Engineer: The site on this carrier domain-containing protein from Rhizocola hellebori mixes hydrophobic helix faces with acidic and basic side chains. How does an antibody Fv cover the greasy parts without stranding the charges?

The target is: MVQDTISDVVIEILARHTGLAPEEITPSLYVRDDLGLDSIDAAEIMLVLEKRTGRRCEVDEARTINTVSDIIATISSGSTA

The starting design is: VH: QVQLVQSGAEVKKPGSSVKVSCKASGGSFNNNQFSWVRQAPGQGLEWMGWINPKLDVANYAQKFQGRVIITADESSNTAYMELNSLKSEDTAVYYCAKKLSFRRRRRRRRRRRSTFIWGQGTMVTVSS VL: DIVLTQTPLSLPVSLGDQASISCRSSQSFKLFNDDNVFHWYLQKPGQSPKLLIYKTSNRYSGVPDRFSGSGSGTDFTLKISRVEAEDLGVYFCSQLIFNIGMTFGAGTKLELK

Predicted complex (target, then binder):
Amino acid sequence: MVQDTISDVVIEILARHTGLAPEEITPSLYVRDDLGLDSIDAAEIMLVLEKRTGRRCEVDEARTINTVSDIIATISSGSTA
Amino acid sequence: QVQLVQSGAEVKKPGSSVKVSCKASGGSFNNNQFSWVRQAPGQGLEWMGWINPKLDVANYAQKFQGRVIITADESSNTAYMELNSLKSEDTAVYYCAKKLSFRRRRRRRRRRRSTFIWGQGTMVTVSS
Amino acid sequence: DIVLTQTPLSLPVSLGDQASISCRSSQSFKLFNDDNVFHWYLQKPGQSPKLLIYKTSNRYSGVPDRFSGSGSGTDFTLKISRVEAEDLGVYFCSQLIFNIGMTFGAGTKLELK
Repeated sequence: MVQDTISDVVIEILARHTGLAPEEITPSLYVRDDLGLDSIDAAEIMLVLEKRTGRRCEVDEARTINTVSDIIATISSGSTA
Repeated sequence: QVQLVQSGAEVKKPGSSVKVSCKASGGSFNNNQFSWVRQAPGQGLEWMGWINPKLDVANYAQKFQGRVIITADESSNTAYMELNSLKSEDTAVYYCAKKLSFRRRRRRRRRRRSTFIWGQGTMVTVSS
Repeated sequence: DIVLTQTPLSLPVSLGDQASISCRSSQSFKLFNDDNVFHWYLQKPGQSPKLLIYKTSNRYSGVPDRFSGSGSGTDFTLKISRVEAEDLGVYFCSQLIFNIGMTFGAGTKLELK
């Protein structure tokens, strides 16, 4: 599979969950305040991301996630190990 | 508004399988998650797993991994839970619970909108 | 593993009493700048669980204002200001745990003395 970016995978999943077009989802958006997602949504999204990327986000890492770019950075850091 | 109707009670022998259905009306169940939870007589609630048909993902509690299969059929608005290799301790009421969420398209408002509604339960009795 | 510990497991009351039920999580966390998601359910005999309180302190539609929820971190409380007969049953707390699923407390049976 062509692995364009983790960013593309994250944006795709967020777009599917929110109903927004992918171009409306920018890295600076806050997941809760801008995208309207809550912790139940977050649990679903992170599970899908783990299955798609093989990268499991740990509880300590999850505490620092506030924006779309935080998700991307968290998933990307594990992918390089 | 959204209502969940589960299939009827079942009596099963040890070693067999059971498949419980949960039909949602008043909305599309493929938009958000279903959970399955069981309750043995006189005991507490035990989560079995989730499915989110929109995201095509299912997740199972470790205790049930390998014995439970949770699926959904978008055409019939129905979720299913299948439990294999039944034992007497699987005698329980099996509930489905559906996540309800509200979203605003292209709105920049914060929304805390997730909650759960529950089906009526399906008694499954496992005895010889 | 995340464990929810409810206390007490049995709470005998007289009608009109105040009641308080505690739920403690073994771990505090948040995700997406959202606190732990605690829900409270009431299960009356022969019925499915019904949602009372979602996200710690929000009463679900139709739930009387004698029910209130509070808490933060690992400690959460459900209070009933004046117990009525329709309030009898088993109360469960519940928490969504990131990457684990849902978990439930063992239940608190609210019953007449």

Analyst: It needs both shape fit and polar partners. All structures and outcomes here are computed, not measured. Numbering is sequential along each chain: H: marks the heavy chain, L: the light, and unprefixed residues belong to the target. Each step is compared with the working design, the best so far.

Engineer: Take H:arginine 110 to lysine with L:histidine 39 to leucine. Is predicted binding up, down or flat?

Analyst: Flat, so neither is kept. H:Arg110 in CDR-H3 only grazes Arg32 and Asp33, and L:His39 in CDR-L1 only grazes Ile40. Their replacements make no lasting contact, but there seems little to lose.

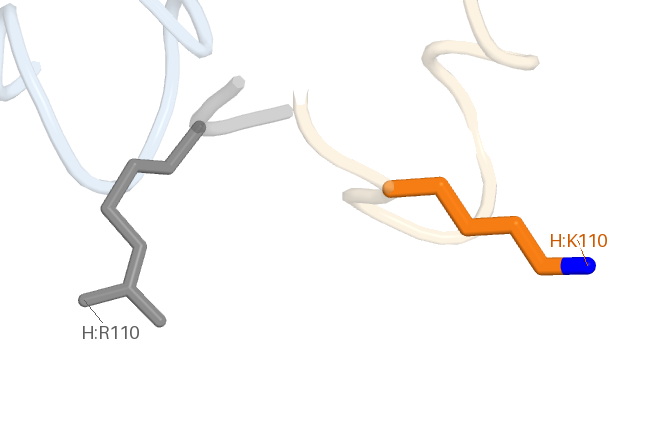
H:arginine 110 to lysine, with the old binder laid onto the new pose, the old side chain gray and the new orange; target residues, blue in close-ups, are too distant to appear. In every panel, a dashed line is a polar contact in that particular model; the description keeps to bonds found in a majority of the models.

Engineer: Does H:arginine 112 to tryptophan with L:aspartate 34 to serine enhance predicted binding?

Analyst: No, it is essentially unaltered, and the start stands. H:Trp112 rests against Gly36 and hydrogen-bonds to the Leu35 backbone, where arginine held nothing. L:Ser34 gives up aspartate's salt bridge to Arg32 and hydrogen bonds to Ser39. Gain and loss may cancel.

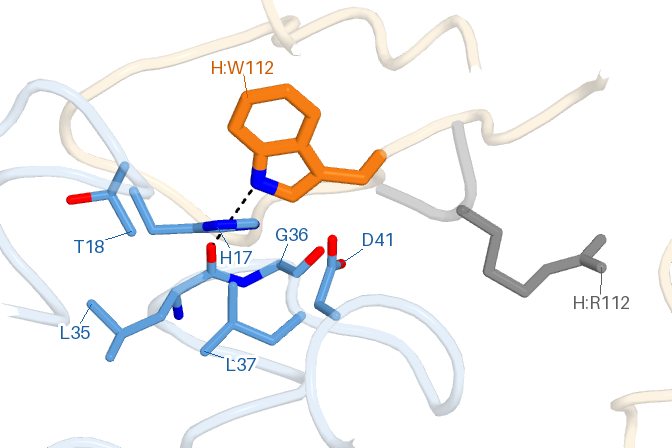
H:arginine 112 to tryptophan near Leu35 and Gly36, with the old binder laid onto the new pose.

Engineer: How does H:glutamine 33 to leucine rank?

Analyst: Level with the working design in predicted binding, so it is set aside. This CDR-H1 position swaps a hydrogen bond to Glu44 for packing against it, apparently an even trade.

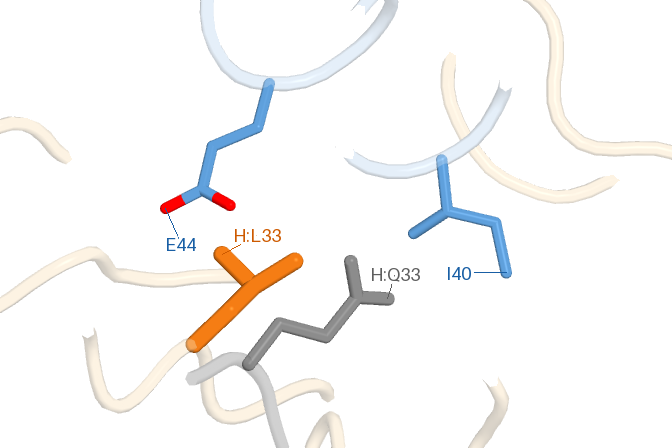
H:glutamine 33 to leucine beside Ile40 and Glu44.

Engineer: Is H:asparagine 30 to serine, with H:leucine 55 to phenylalanine and H:arginine 113 to asparagine, an upgrade?

Analyst: Yes, a predicted upgrade, and all three carry forward. In CDR-H2, H:Leu55 touches His17 and Val48; the larger ring also reaches Ile13 and Arg16, plausibly covering more nonpolar helix surface. H:Ser30 stays off the target and H:Asn113 just brushes Asp38, but credit cannot be apportioned. Meanwhile H:Gln33 loses its hydrogen bond to Glu44.

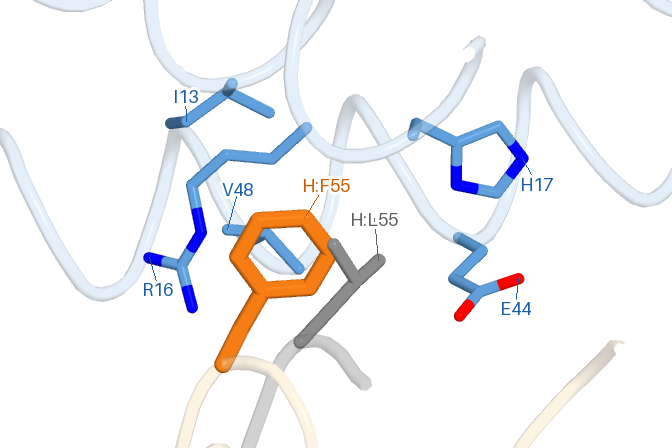
H:leucine 55 to phenylalanine among Ile13, Arg16, His17 and Val48.

Engineer: Does H:serine 114 to glycine with L:aspartate 34 to serine send predicted binding up, down or nowhere?

Analyst: Down, so both are dropped. Glycine keeps the backbone hydrogen bond to Asp38 but lacks serine's hydroxyl bond to it and its contact with Ile40. L:Ser34 still touches Arg32, without the salt bridge or the bond to Ser39. Either loss could be responsible.

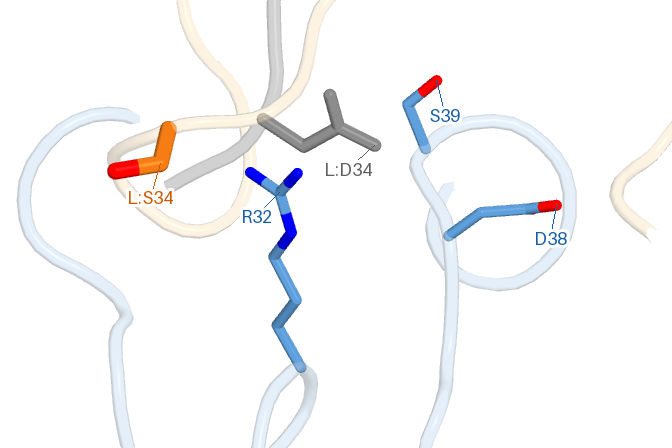
L:aspartate 34 to serine near Arg32, Asp38 and Ser39.

Engineer: On this working design, does H:glutamine 33 to leucine enhance binding?

Analyst: Yes, it is predicted to, and it is kept. Glutamine now hardly reaches Glu44, whereas leucine lies against it, and H:Lys99 gains contact there too. With no glutamine hydrogen bond left to sacrifice, the packing is probably a net gain. A substitution's value depends on its background.

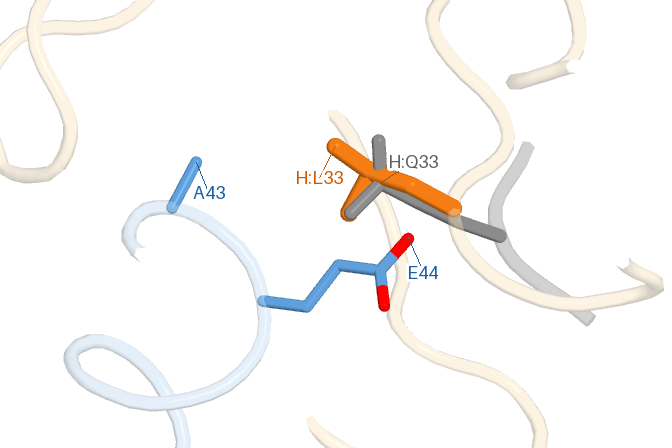
H:glutamine 33 to leucine beside Ala43 and Glu44.

Engineer: Where does L:leucine 96 to isoleucine with L:isoleucine 100 to leucine rank?

Analyst: Above the working design in predicted binding, and both CDR-L3 substitutions stay. L:Leu96 only skims Ser39 and Ala43, while isoleucine, branching nearer the backbone, settles against hydrophobic Ile40. L:Leu100 comes faintly within reach of Arg56 and Val59. The Ile40 contact is the likelier cause, though it is not isolated.

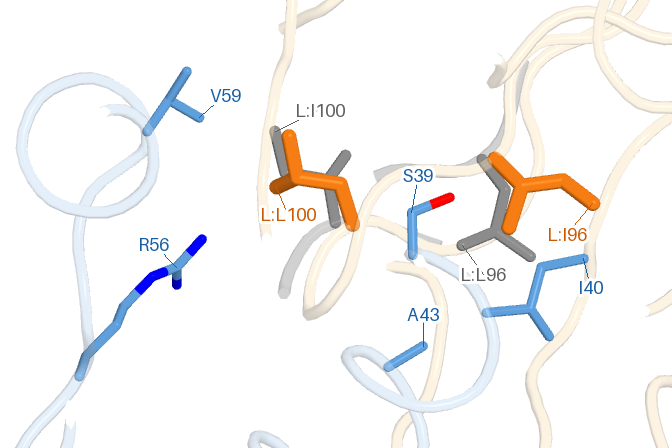
L:leucine 96 to isoleucine and L:isoleucine 100 to leucine, with Ile40, Arg56 and Val59.

Engineer: Is H:lysine 54 to threonine an upgrade?

Analyst: No, a sideways move in the prediction, and not kept. Lysine's hydrogen bonding with Arg16 fades to a slight touch, while H:Asn31 picks up His17. Those bonds appear dispensable, perhaps because water can replace them.

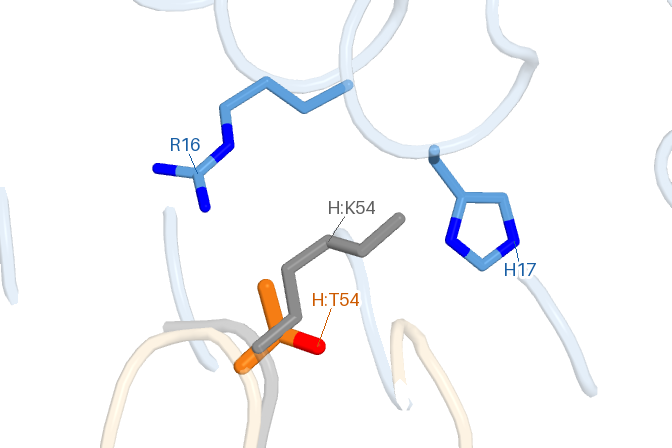
H:lysine 54 to threonine beside Arg16 and His17.

Engineer: Up, down or flat for L:leucine 31 to glycine?

Analyst: Predicted binding goes down, so leucine stays. It nestles against Ala42, Ala62 and Ile65, a nonpolar patch that glycine has no side chain to cover. The loop may also become floppier.

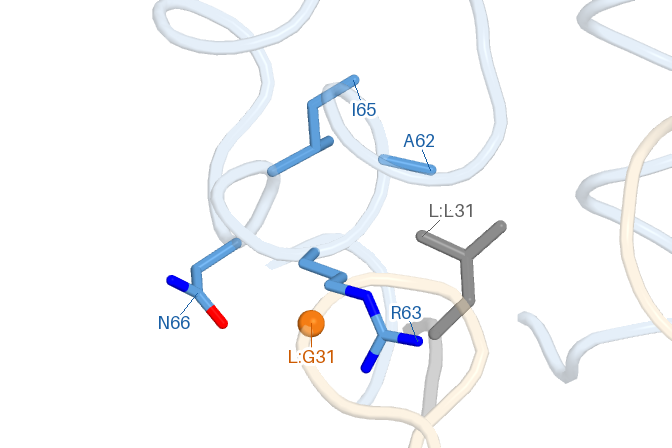
L:leucine 31 to glycine near Ala62, Arg63 and Ile65, with the old binder laid onto the new pose.

Engineer: Is binding enhanced by H:serine 114 to threonine?

Analyst: No, it is predicted to diminish, and serine stays. Threonine keeps the hydroxyl bond to Asp38 and touches Ile40, but the backbone bond to Asp38 goes, as do H:Arg112's backbone bonds to Arg32 and Gly36. The extra methyl may nudge CDR-H3 out of place.

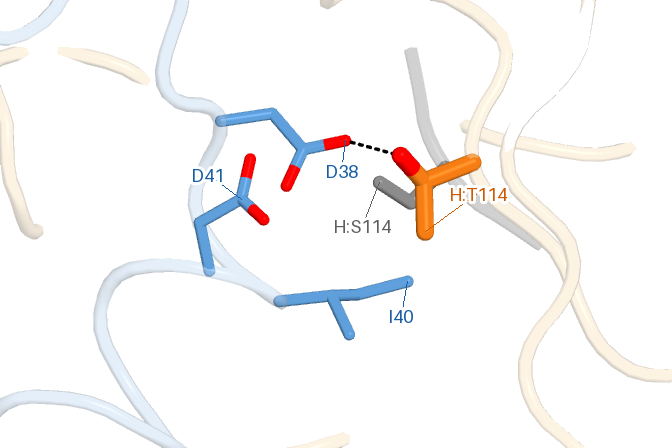
H:serine 114 to threonine beside Asp38, Ile40 and Asp41.

Engineer: How does H:lysine 54 to threonine rank when paired with H:arginine 111 to glutamate?

Analyst: Below the working design in predicted binding, so the pair is dropped. H:Thr54 again sheds the Arg16 bonds, which was neutral alone, so suspicion falls on H:Glu111. Arginine lies along Arg32, despite their like charges, and forms a salt bridge with Asp33. Glutamate does neither, and Asp33 would tend to repel it.

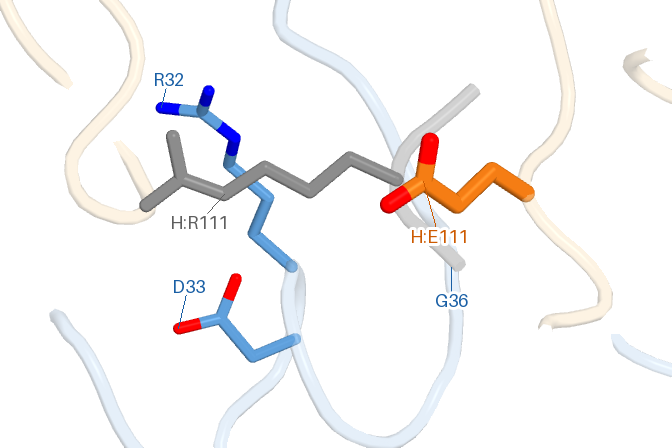
H:arginine 111 to glutamate near Arg32, Asp33 and Gly36.

Engineer: Is L:aspartate 34 to leucine an upgrade?

Analyst: No, a predicted downgrade, and aspartate stays. Although it sits near the like-charged Asp38, it hydrogen-bonds to both the backbone and side chain of Ser39. Leucine touches Arg32, Leu37, Asp38 and Ser39 but cannot make those bonds, which seem to matter more here than added packing.

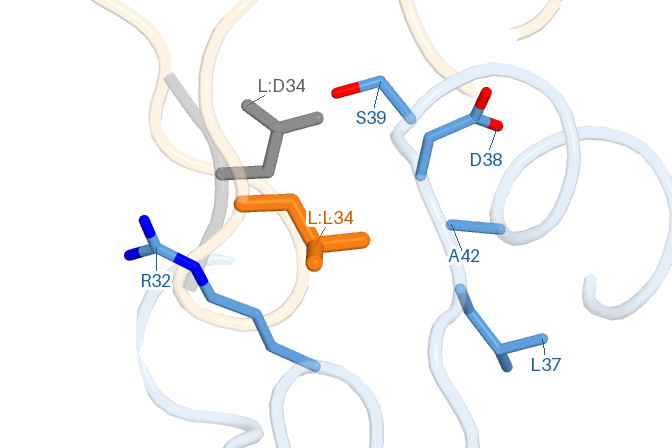
L:aspartate 34 to leucine among Arg32, Leu37, Asp38 and Ser39.

Engineer: Combine L:leucine 31 to glycine, L:aspartate 34 to threonine and L:asparagine 99 to aspartate. Up, down or flat?

Analyst: Sharply down in the prediction, and none is kept. Glycine vacates the nonpolar patch, and threonine touches Arg32 but misses Ser39. L:Asp99 trades a hydrogen bond to Glu50 for a salt bridge to Arg56, close to the like-charged Glu58. Glycine costs binding even alone in the models; the others' shares are unresolved.

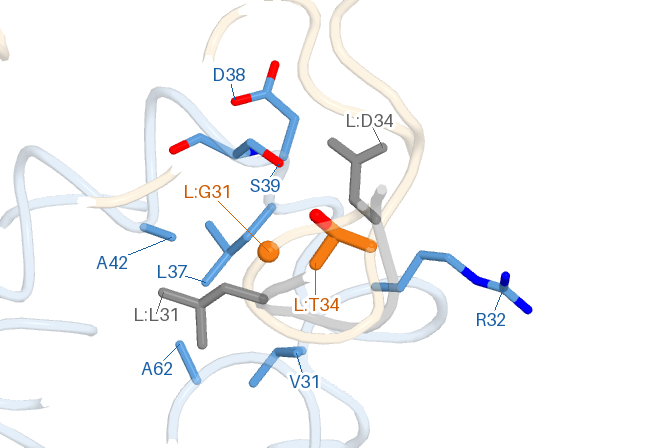
L:aspartate 34 to threonine and L:leucine 31 to glycine, with Arg32, Ser39, Ala42 and Ala62.

Engineer: Does L:phenylalanine 29 to valine enhance predicted binding?

Analyst: No, it is essentially unaltered, so phenylalanine remains. The shorter valine loses touch with Val59, and L:Ser28 loses a hydrogen bond to Arg63. The contacts don't show why this costs so little.

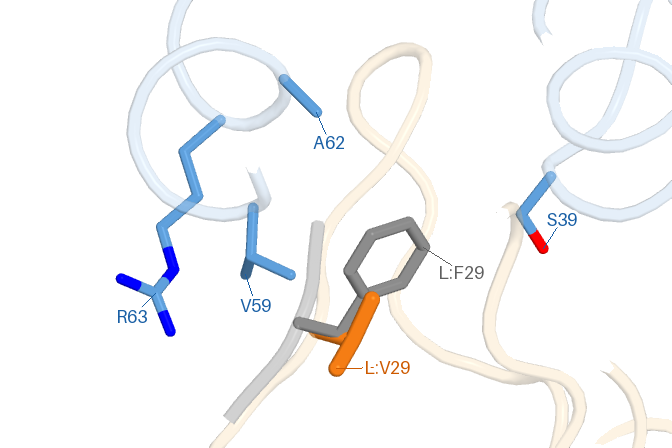
L:phenylalanine 29 to valine near Val59, Ala62 and Arg63.

Engineer: Where does H:arginine 109 to glycine rank?

Analyst: Level with the working design in predicted binding, and it is not adopted. Arginine only brushes Asp33, while glycine makes a backbone-to-backbone hydrogen bond with the target's Asp34. This side chain seems to contribute little.

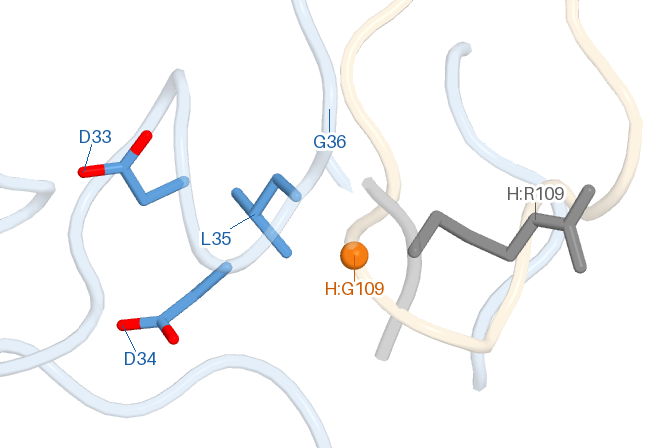
H:arginine 109 to glycine beside the target's Asp33 and Asp34.

Engineer: Is H:phenylalanine 116 to tyrosine, with L:lysine 30 to arginine and L:aspartate 34 to glutamate, an upgrade?

Analyst: No, a large predicted downgrade, so all are dropped. H:Tyr116 still meets Ile40, and L:Arg30 remains marginal near Ala62 and Arg63. The longer L:Glu34 touches Arg32 and keeps the bond to Ser39's backbone, but loses the one to its side chain. Backbone bonds from H:Leu33 to Glu44 and H:Arg112 to Arg32 also vanish. These modest shifts don't fully explain the drop.

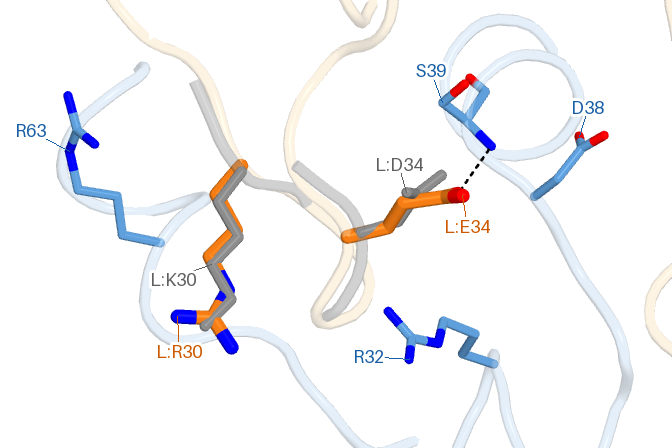
L:aspartate 34 to glutamate and L:lysine 30 to arginine, with Arg32, Ser39 and Arg63.

Engineer: Which design comes out best?

Analyst: The one carrying H:Ser30, H:Leu33, H:Phe55, H:Asn113, L:Ile96 and L:Leu100. It is predicted to bind far better than the start, with moderate confidence in the modelled interface.

Its sequence is: VH: QVQLVQSGAEVKKPGSSVKVSCKASGGSFSNNLFSWVRQAPGQGLEWMGWINPKFDVANYAQKFQGRVIITADESSNTAYMELNSLKSEDTAVYYCAKKLSFRRRRRRRRRRNSTFIWGQGTMVTVSS VL: DIVLTQTPLSLPVSLGDQASISCRSSQSFKLFNDDNVFHWYLQKPGQSPKLLIYKTSNRYSGVPDRFSGSGSGTDFTLKISRVEAEDLGVYFCSQIIFNLGMTFGAGTKLELK

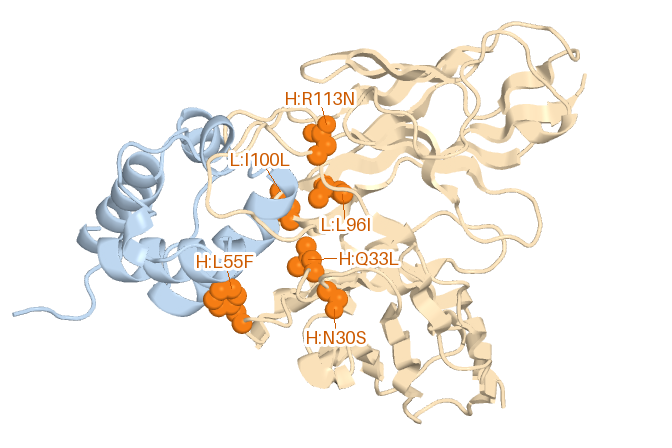
The final complex, with the target pale blue, the binder pale orange and side chains that differ from the start as orange spheres.

Engineer: What does this target want from a binder?

Analyst: The predictions favor well-fitted hydrophobic side chains: L:Leu31 over Ala42, Ala62 and Ile65, and H:Leu33 against Glu44 once its neighbors are in place. H:Phe55 by Ile13 and Val48, and L:Ile96 on Ile40, look useful too, though each arrives with other substitutions. L:Phe32 and L:Phe98 cover broad nonpolar patches, and H:Lys99 pairs with Asp41 and Glu44, but these three are untested.

Around Asp38 and Ser39, the predictions favor short hydrogen-bonding side chains, namely H:Ser114 and L:Asp34, with positive H:Arg111 facing Asp33. Avoid glycine at L:31, extra bulk at H:114 and, probably, an acid at H:111. Be wary of replacing L:Asp34: every variant doing so fares worse, except serine paired with H:Trp112 on the starting design. H:54, H:109, H:110 and L:29 tolerate the substitutions tried, with no predicted gain.